# A nanobody at the surface of UPF0235 protein E6K63_04520

The surface covered by this nanobody is a nonpolar patch, formed by a loop and the helix that follows it, with acidic side chains and exposed backbone around its edge. It belongs to the UPF0235 protein E6K63_04520 from Nitrospirota. All structures here are predicted, and every verdict on binding is computed from them rather than measured.

Target sequence: MSRSSVRDSPEGAVLTVQVQPKAARTEYMGTHGDALKFRVAAPPVEGAANEALRSFLAQRFGLSKGAVVVRAGLASRRKQVLLTGVPASLVRDVLPDRPSRSESRGGNRLRDTAV

Starting nanobody, numbered sequentially along its chain: QVQLVESGGGVVQAGGSLRLSCAASGSTNNTLFMAWYRQAPGNVRRLVAAINIQNGRTNYEDSVRGRFTISRDNAENTVSLQMNSLKPEDTAIYYCNVFQQDSSKGKYKRSWGQGTQVTVSS

Co-folded model of the target and the binder:
Amino acid sequence: MSRSSVRDSPEGAVLTVQVQPKAARTEYMGTHGDALKFRVAAPPVEGAANEALRSFLAQRFGLSKGAVVVRAGLASRRKQVLLTGVPASLVRDVLPDRPSRSESRGGNRLRDTAV
Amino acid sequence: QVQLVESGGGVVQAGGSLRLSCAASGSTNNTLFMAWYRQAPGNVRRLVAAINIQNGRTNYEDSVRGRFTISRDNAENTVSLQMNSLKPEDTAIYYCNVFQQDSSKGKYKRSWGQGTQVTVSS
Repeated sequence: MSRSSVRDSPEGAVLTVQVQPKAARTEYMGTHGDALKFRVAAPPVEGAANEALRSFLAQRFGLSKGAVVVRAGLASRRKQVLLTGVPASLVRDVLPDRPSRSESRGGNRLRDTAV
Repeated sequence: QVQLVESGGGVVQAGGSLRLSCAASGSTNNTLFMAWYRQAPGNVRRLVAAINIQNGRTNYEDSVRGRFTISRDNAENTVSLQMNSLKPEDTAIYYCNVFQQDSSKGKYKRSWGQGTQVTVSS
């Protein structure tokens, strides 16, 4: 499971991600299949989703944006992303492998989770 | 091999503060990240905070953001976790962790400390 969505390479961890644009916030949604799923606060146009994803991951992992590289799938919802100098095991700790909650989608669903 | 020695745990009232320290010795070359994890009774060990050694940038679990601060002492290969506004939910064994890169094949290794108990009473 984790090997198919996150793996080590000589340059750092390579993530298989799936992006859902047009979200209110950029956030990690858990795993779906062999991919890490993200909602991104960006329109579904070329480049915007990639920049939102890069910014989120850079902030989440303490990297410069140049260290987050979309290696494949620039125009696709399914992408390969390199996190330069980051081990795959740290990625699994920061972005834990759990089922995606995409079933509660639809914009203004739940914004307050008291617990 | 890296040896990690944690200190600073203890018992504190809710709302109080503690500062954890982790001193790293031995083969500290090629260290990429130093981090604090915690494990509450009956739960898995979870990341609390990490610091990128090369650029000093930090990241935090959402539940501690704004209350905990991870920092590194340049002179000592020491990472600290300042824990303010402590809550009973922060009660756990806190572990220091180091990530190092093996440059030969993009492999990484992790080293752990022994853990230090933090107990927050109401």

At the outset, the nanobody's Phe33 (CDR1) and Phe99 (CDR3) both rest on target Pro87 and Leu90. Its framework Tyr37 and CDR3 Arg110 engage target Asp93, while CDR2 lies along the stretch from target Arg60 to Leu63. Each candidate carries mutations in the nanobody and is compared with the incumbent, the best design so far.

## Around the target's Pro87

The first candidate has tryptophan in place of Tyr108 and glutamate in place of Arg110, both in CDR3. Predicted affinity decreases. Tyr108 had lain against target Asp8 and Pro87, and Arg110 had formed a salt bridge with target Asp93. The candidate cannot be placed reliably on the target. Repulsion between glutamate and aspartate is a plausible cause, though neither mutation is tested alone.

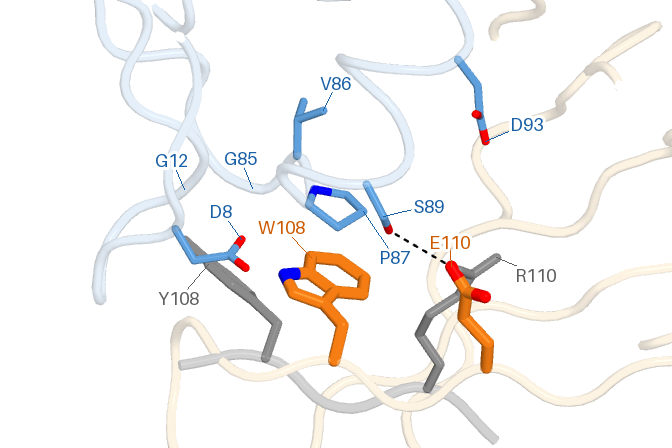
Tryptophan and glutamate (orange) in place of Tyr108 and Arg110 (gray), with target residues including Asp8, Pro87 and Asp93 (blue). Each close-up shows one of several predicted models, with close polar atoms joined by dashes; the text follows the consensus of the predictions, so the two can differ.

With leucine in place of Phe99, the modelled interaction gets weaker. The ring had covered target Pro87, Ser89 and Leu90. No dependable complex emerges with leucine, which may be too small to span that surface.

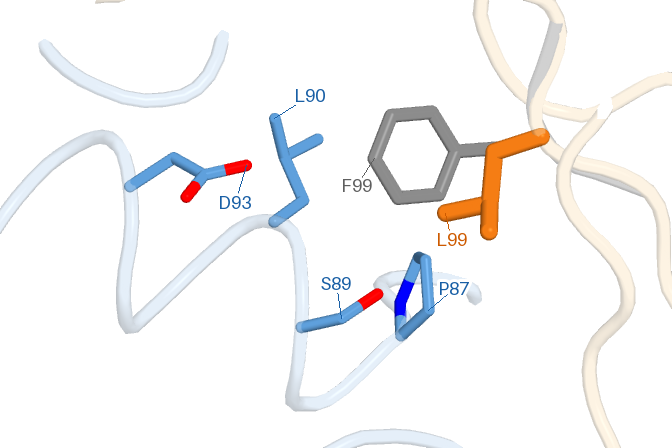
Leucine in place of Phe99, overlaid on the incumbent's pose beside target Pro87, Ser89 and Leu90.

Histidine in place of Tyr108 is predicted to diminish binding. Its smaller, more polar ring may cover target Pro87 less well than tyrosine does, but the candidate's position is too uncertain to show this.

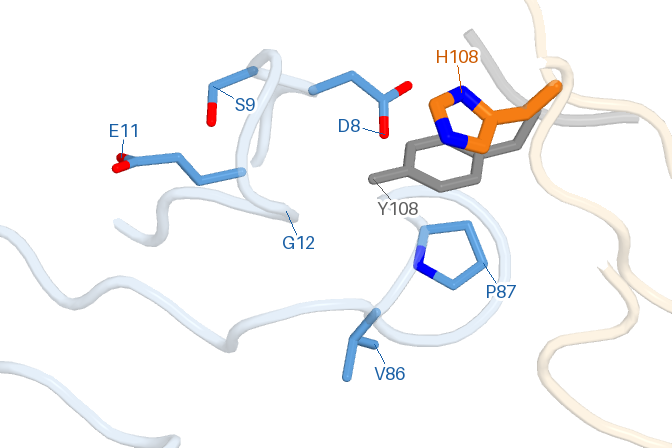
Histidine in place of Tyr108, overlaid on the incumbent's pose near target Asp8 and Pro87.

Leucine in place of Phe33 is predicted to be harmful. Phenylalanine had touched target Val86, Pro87 and Leu90, and the new contacts cannot be assigned with confidence. Since leucine is also nonpolar, shape probably matters here.

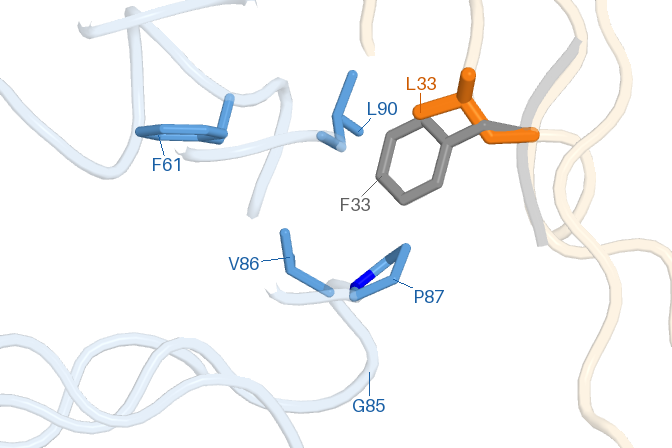
Leucine in place of Phe33, overlaid on the incumbent's pose near target Val86, Pro87 and Leu90.

Glycine in place of Thr58 in CDR2, together with tryptophan in place of Tyr108, is predicted to boost binding. Threonine had only grazed target Gly62, and glycine makes no lasting contact. Tryptophan keeps tyrosine's contacts, extends to target Gly85 and Val86, and hydrogen-bonds to target Asp8. A broad indole with an NH donor seems well suited to a nonpolar patch with an acidic edge, although the glycine may also contribute. Both mutations are carried forward.

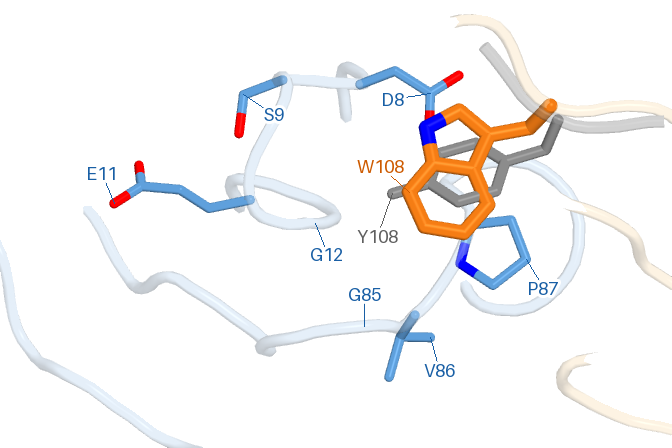
Tryptophan in place of Tyr108, with target Asp8, Gly85, Val86 and Pro87.

Next come valine in place of Phe33 and asparagine in place of Phe99, and predicted affinity decreases sharply. Both rings had covered target Pro87 and Leu90, and without them no reliable arrangement is found. The likely cost is lost nonpolar surface, as both replacements are smaller and one is polar.

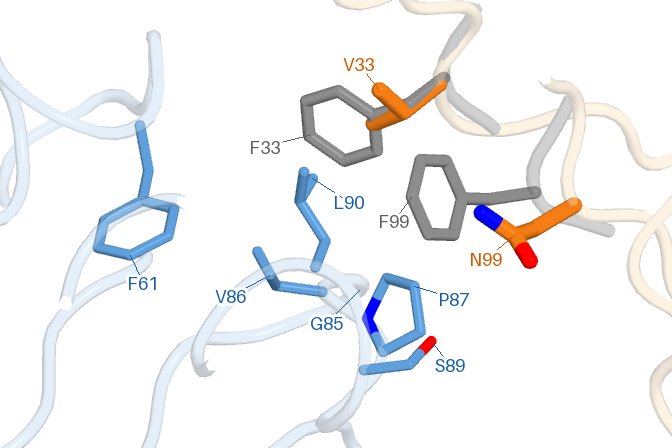
Valine and asparagine in place of Phe33 and Phe99, overlaid on the incumbent's pose near target Pro87 and Leu90.

## The CDR2 edge and its neighbours

Lysine in place of Arg57 in CDR2, with phenylalanine in place of Trp108, leaves predicted affinity about the same. The nanobody shifts. Lysine stays against target Gly62 but lacks arginine's hydrogen bond to the backbone of target Leu63. Phenylalanine touches target Asp8, Gly12 and Pro87 without tryptophan's hydrogen bond. Neither bond therefore appears essential, and the incumbent stays.

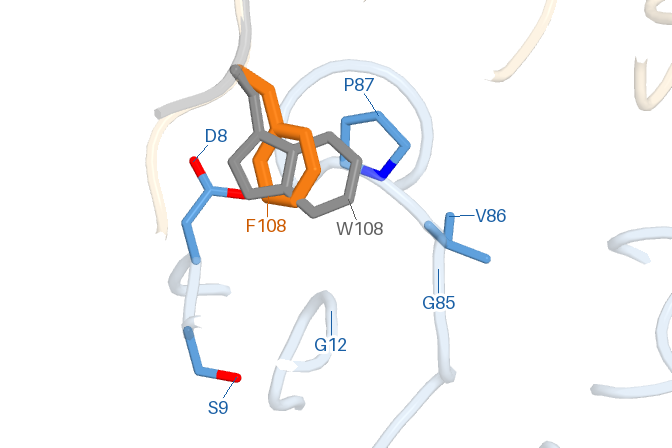
Phenylalanine in place of Trp108, with target Asp8, Gly12 and Pro87.

With serine in place of Asn52 and methionine in place of Arg57, both in CDR2, the modelled interaction gets weaker. The old side chains had hydrogen-bonded to the backbone of target Gly62 and Leu63, respectively. Serine now only brushes that glycine, and methionine rests against it without bonding. Exposed backbone may need some polar partner, though the cost cannot be divided between the mutations.

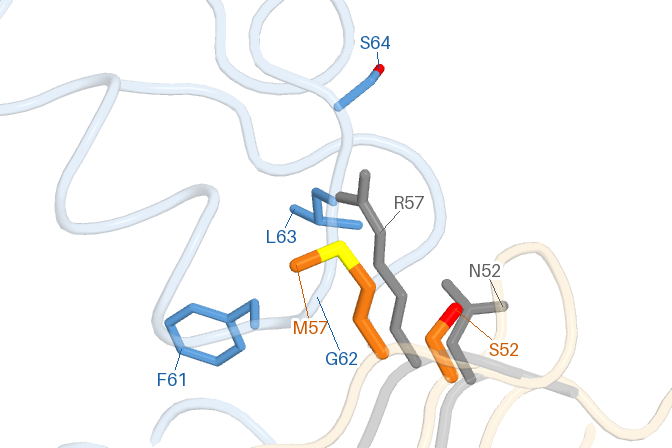
Serine and methionine in place of Asn52 and Arg57, with target Gly62 and Leu63.

Proline in place of Asn59, also in CDR2, is predicted to be helpful. Asparagine had touched target Arg60 and hydrogen-bonded to its backbone, whereas proline settles against target Phe61 and Val94. The nanobody moves, bringing its Leu47 and Ala50 onto target Leu90. In exchange, its Asn55 loses a hydrogen bond to the backbone of target Gly62, and its Trp108 leaves target Gly85 and Val86. The new nonpolar packing apparently outweighs these losses, and this candidate becomes the incumbent.

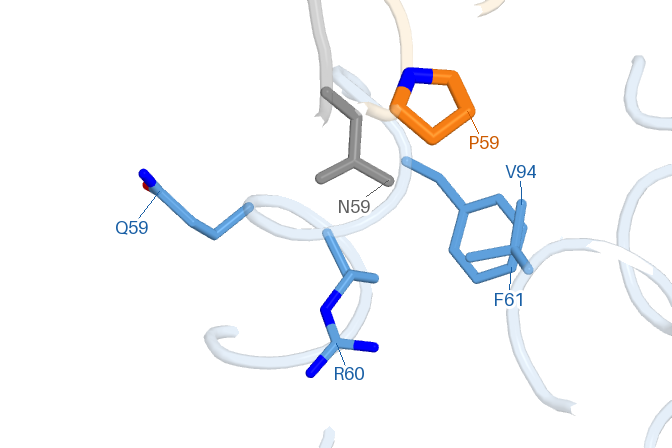
Proline in place of Asn59, with target Arg60, Phe61 and Val94.

## CDR1 and the loops on either side

Lysine in place of Phe33 is predicted to diminish binding greatly. It still reaches target Pro87 and Leu90 but no longer target Val86. As the complex rearranges, the nanobody's Arg57 also loses its backbone hydrogen bond. Holding a charge against a nonpolar patch is probably costly.

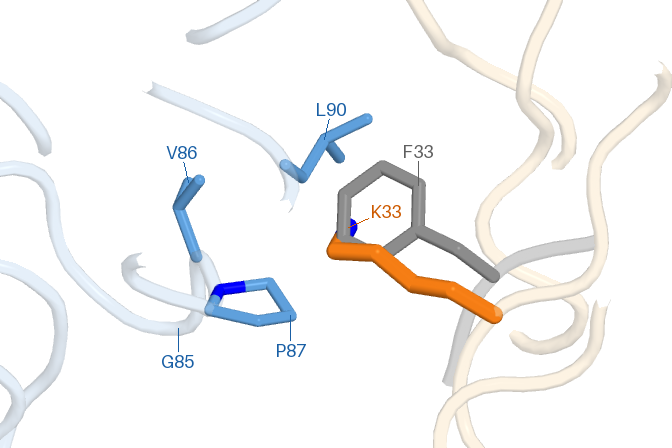
Lysine in place of Phe33, with target Val86, Pro87 and Leu90.

With isoleucine in place of Thr31 in CDR1, predicted affinity increases. Neither residue touches the target consistently, so the contacts do not explain the gain. The mutation is kept.

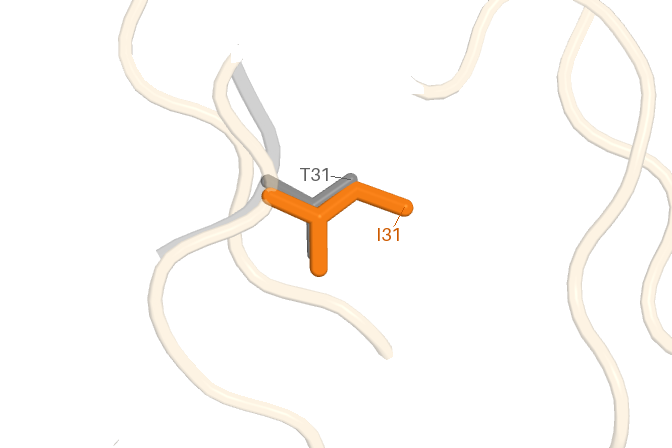
Isoleucine in place of Thr31, with no target residue near enough to draw.

Histidine in place of Arg57 is predicted to be harmless but brings no clear gain. In a shifted pose, it keeps the contact with target Gly62 and gives up the hydrogen bond to the backbone of target Leu63. That bond again looks dispensable. The incumbent retains arginine.

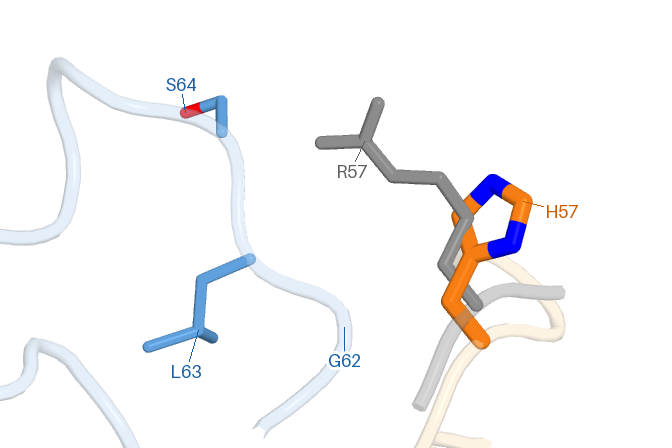
Histidine in place of Arg57, with target Gly62, Leu63 and Ser64.

Leucine in place of Trp108 makes the modelled interaction much weaker. Both residues touch target Pro87, so a lost partner is not the explanation. Flat aromatic faces stack well on proline rings, which may be why phenylalanine is tolerated in the earlier pair while leucine is not. The histidine result suggests that the ring must also be fairly large and nonpolar.

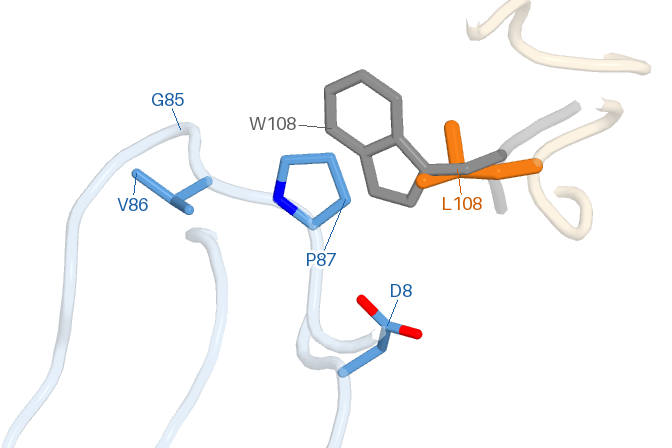
Leucine in place of Trp108, with target Asp8, Val86 and Pro87.

Isoleucine in place of Phe33 is predicted to boost binding. It holds target Pro87 and Leu90 while releasing target Val86. The nanobody resettles, so that its Leu47 leaves target Val94 and its Arg65 moves away from the like charge of target Arg60. A closer fit or reduced repulsion could account for the gain. Leucine's earlier loss hints that branching matters, although it arose in a different background. Ile33 joins the incumbent.

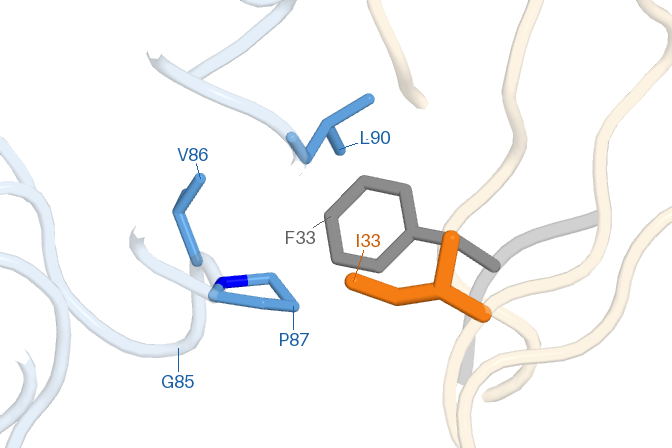
Isoleucine in place of Phe33, with target Val86, Pro87 and Leu90.

## CDR3 at the acidic rim

With asparagine in place of Gly106 and lysine in place of Arg110, both in CDR3, predicted affinity decreases. Glycine had skimmed target Asp8, Ser9 and Pro10, and asparagine now leans on the proline. Lysine scarcely reaches target Ser89 and Asp93, and the salt bridge made by arginine is gone.

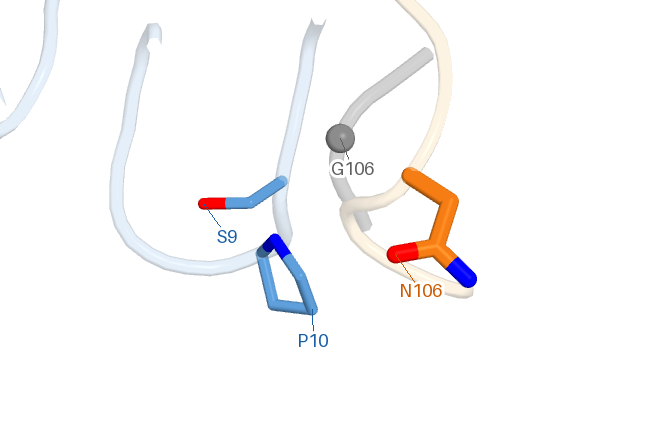
Asparagine in place of Gly106 in the double mutant, with target Ser9 and Pro10.

Asparagine in place of Gly106, on its own, leaves the modelled interaction essentially unchanged and is not adopted. It makes the same contact with target Pro10, which points to lysine as the source of the preceding loss. Positive charge alone seems insufficient there, and arginine's longer reach and forked tip probably suit the carboxylate of target Asp93 better.

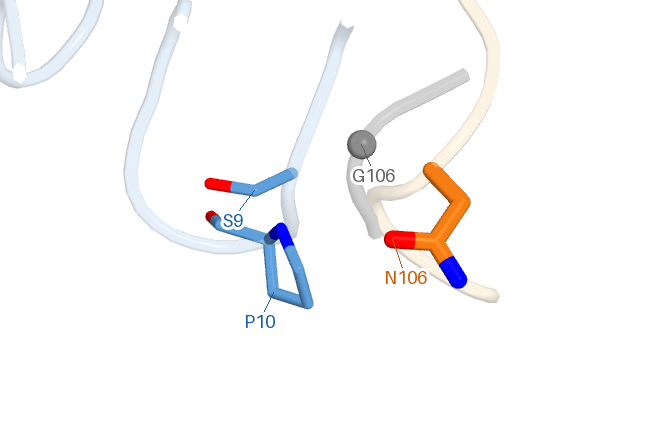
Asparagine alone in place of Gly106, with target Ser9 and Pro10.

## Along the target's Leu90 helix

Asparagine in place of Pro59, a return to the starting residue, is predicted to be very harmful. Proline's packing against target Phe61 and Val94 dwindles to glancing contact, and the original hydrogen bond to target Arg60 does not return. The nanobody shifts and its Ala50 leaves target Leu90, which suggests that proline helps seat the neighbouring residues too.

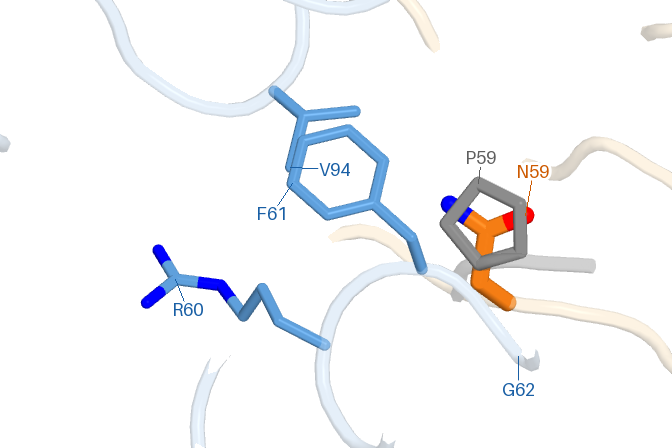
Asparagine in place of Pro59, with target Arg60, Phe61 and Val94.

With isoleucine in place of Ala50 in CDR2, the modelled interaction gets far weaker. Either side chain touches target Leu90, but the larger one seems to wedge the nanobody into another position. Its Leu47 comes off target Leu90, and its Pro59 trades target Val94 for Arg60. Its Asn55 and Trp108 regain contacts with target Gly62 and Gly85, respectively, but these evidently do not compensate.

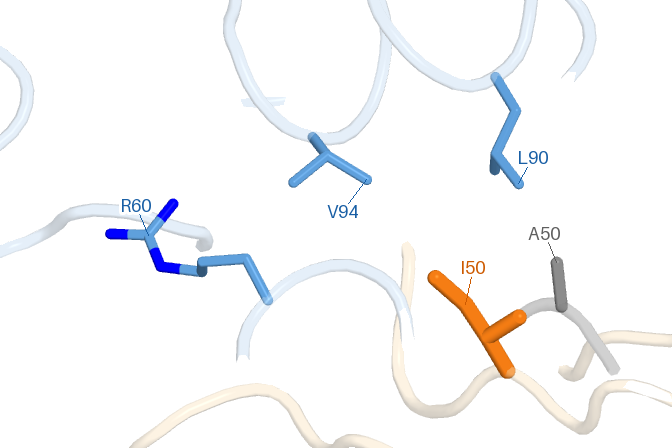
Isoleucine in place of Ala50, with target Arg60, Leu90 and Val94.

Leucine in place of Ile33, combined with threonine in place of Phe99, is predicted to diminish binding severely. Leucine keeps isoleucine's partners, but threonine reaches only target Pro87, where the ring had also covered Leu90. The nanobody's Ala50 slips off that target leucine as the pose changes, and new CDR3 contacts with target Asp8, Gly85 and Ser89 do not make up the difference. Uncovering the leucine is a plausible cause, though either mutation may contribute.

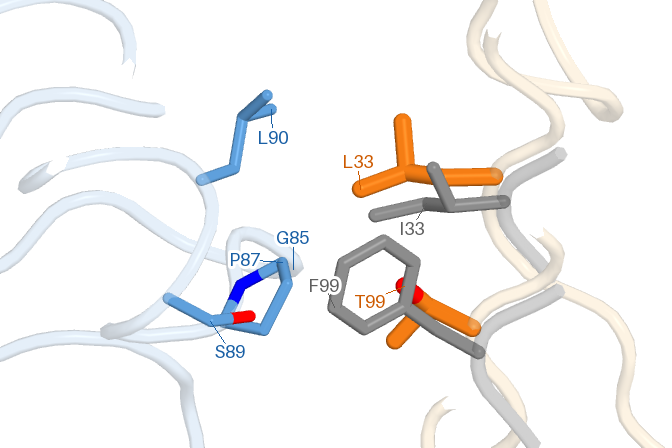
Leucine and threonine in place of Ile33 and Phe99, with target Pro87, Ser89 and Leu90.

## The interface as a whole

The best design carries the mutations to Ile31, Ile33, Gly58, Pro59 and Trp108. Its interface is modelled with confidence, and its predicted binding is far stronger than at the start.

Final nanobody: QVQLVESGGGVVQAGGSLRLSCAASGSTNNILIMAWYRQAPGNVRRLVAAINIQNGRGPYEDSVRGRFTISRDNAENTVSLQMNSLKPEDTAIYYCNVFQQDSSKGKWKRSWGQGTQVTVSS

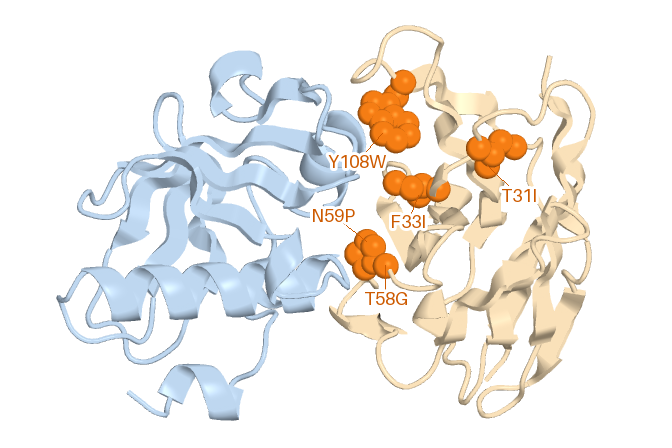
The final complex, with the target pale blue, the nanobody pale orange and the mutated side chains as orange spheres.

The predictions favor a binder that fits nonpolar side chains closely around target Pro87 and Leu90. In this nanobody, that means isoleucine at position 33, phenylalanine at 99 and a large aromatic ring at 108. Beside them, Leu47 and a small Ala50 meet target Leu90, while Pro59 lies against target Phe61 and Val94. At the rim, the models favor arginine at 110 for target Asp93, which also receives a hydrogen bond from the nanobody's Tyr37. Binder positions 57 and 106 tolerate some variation, and isoleucine is favored at 31 for reasons the contacts do not reveal.

The predictions argue against lysine or leucine at 33, smaller side chains at 99, leucine or histidine at 108, added bulk at 50 and asparagine at 59. They also caution against exchanging Arg110, even for another positive residue.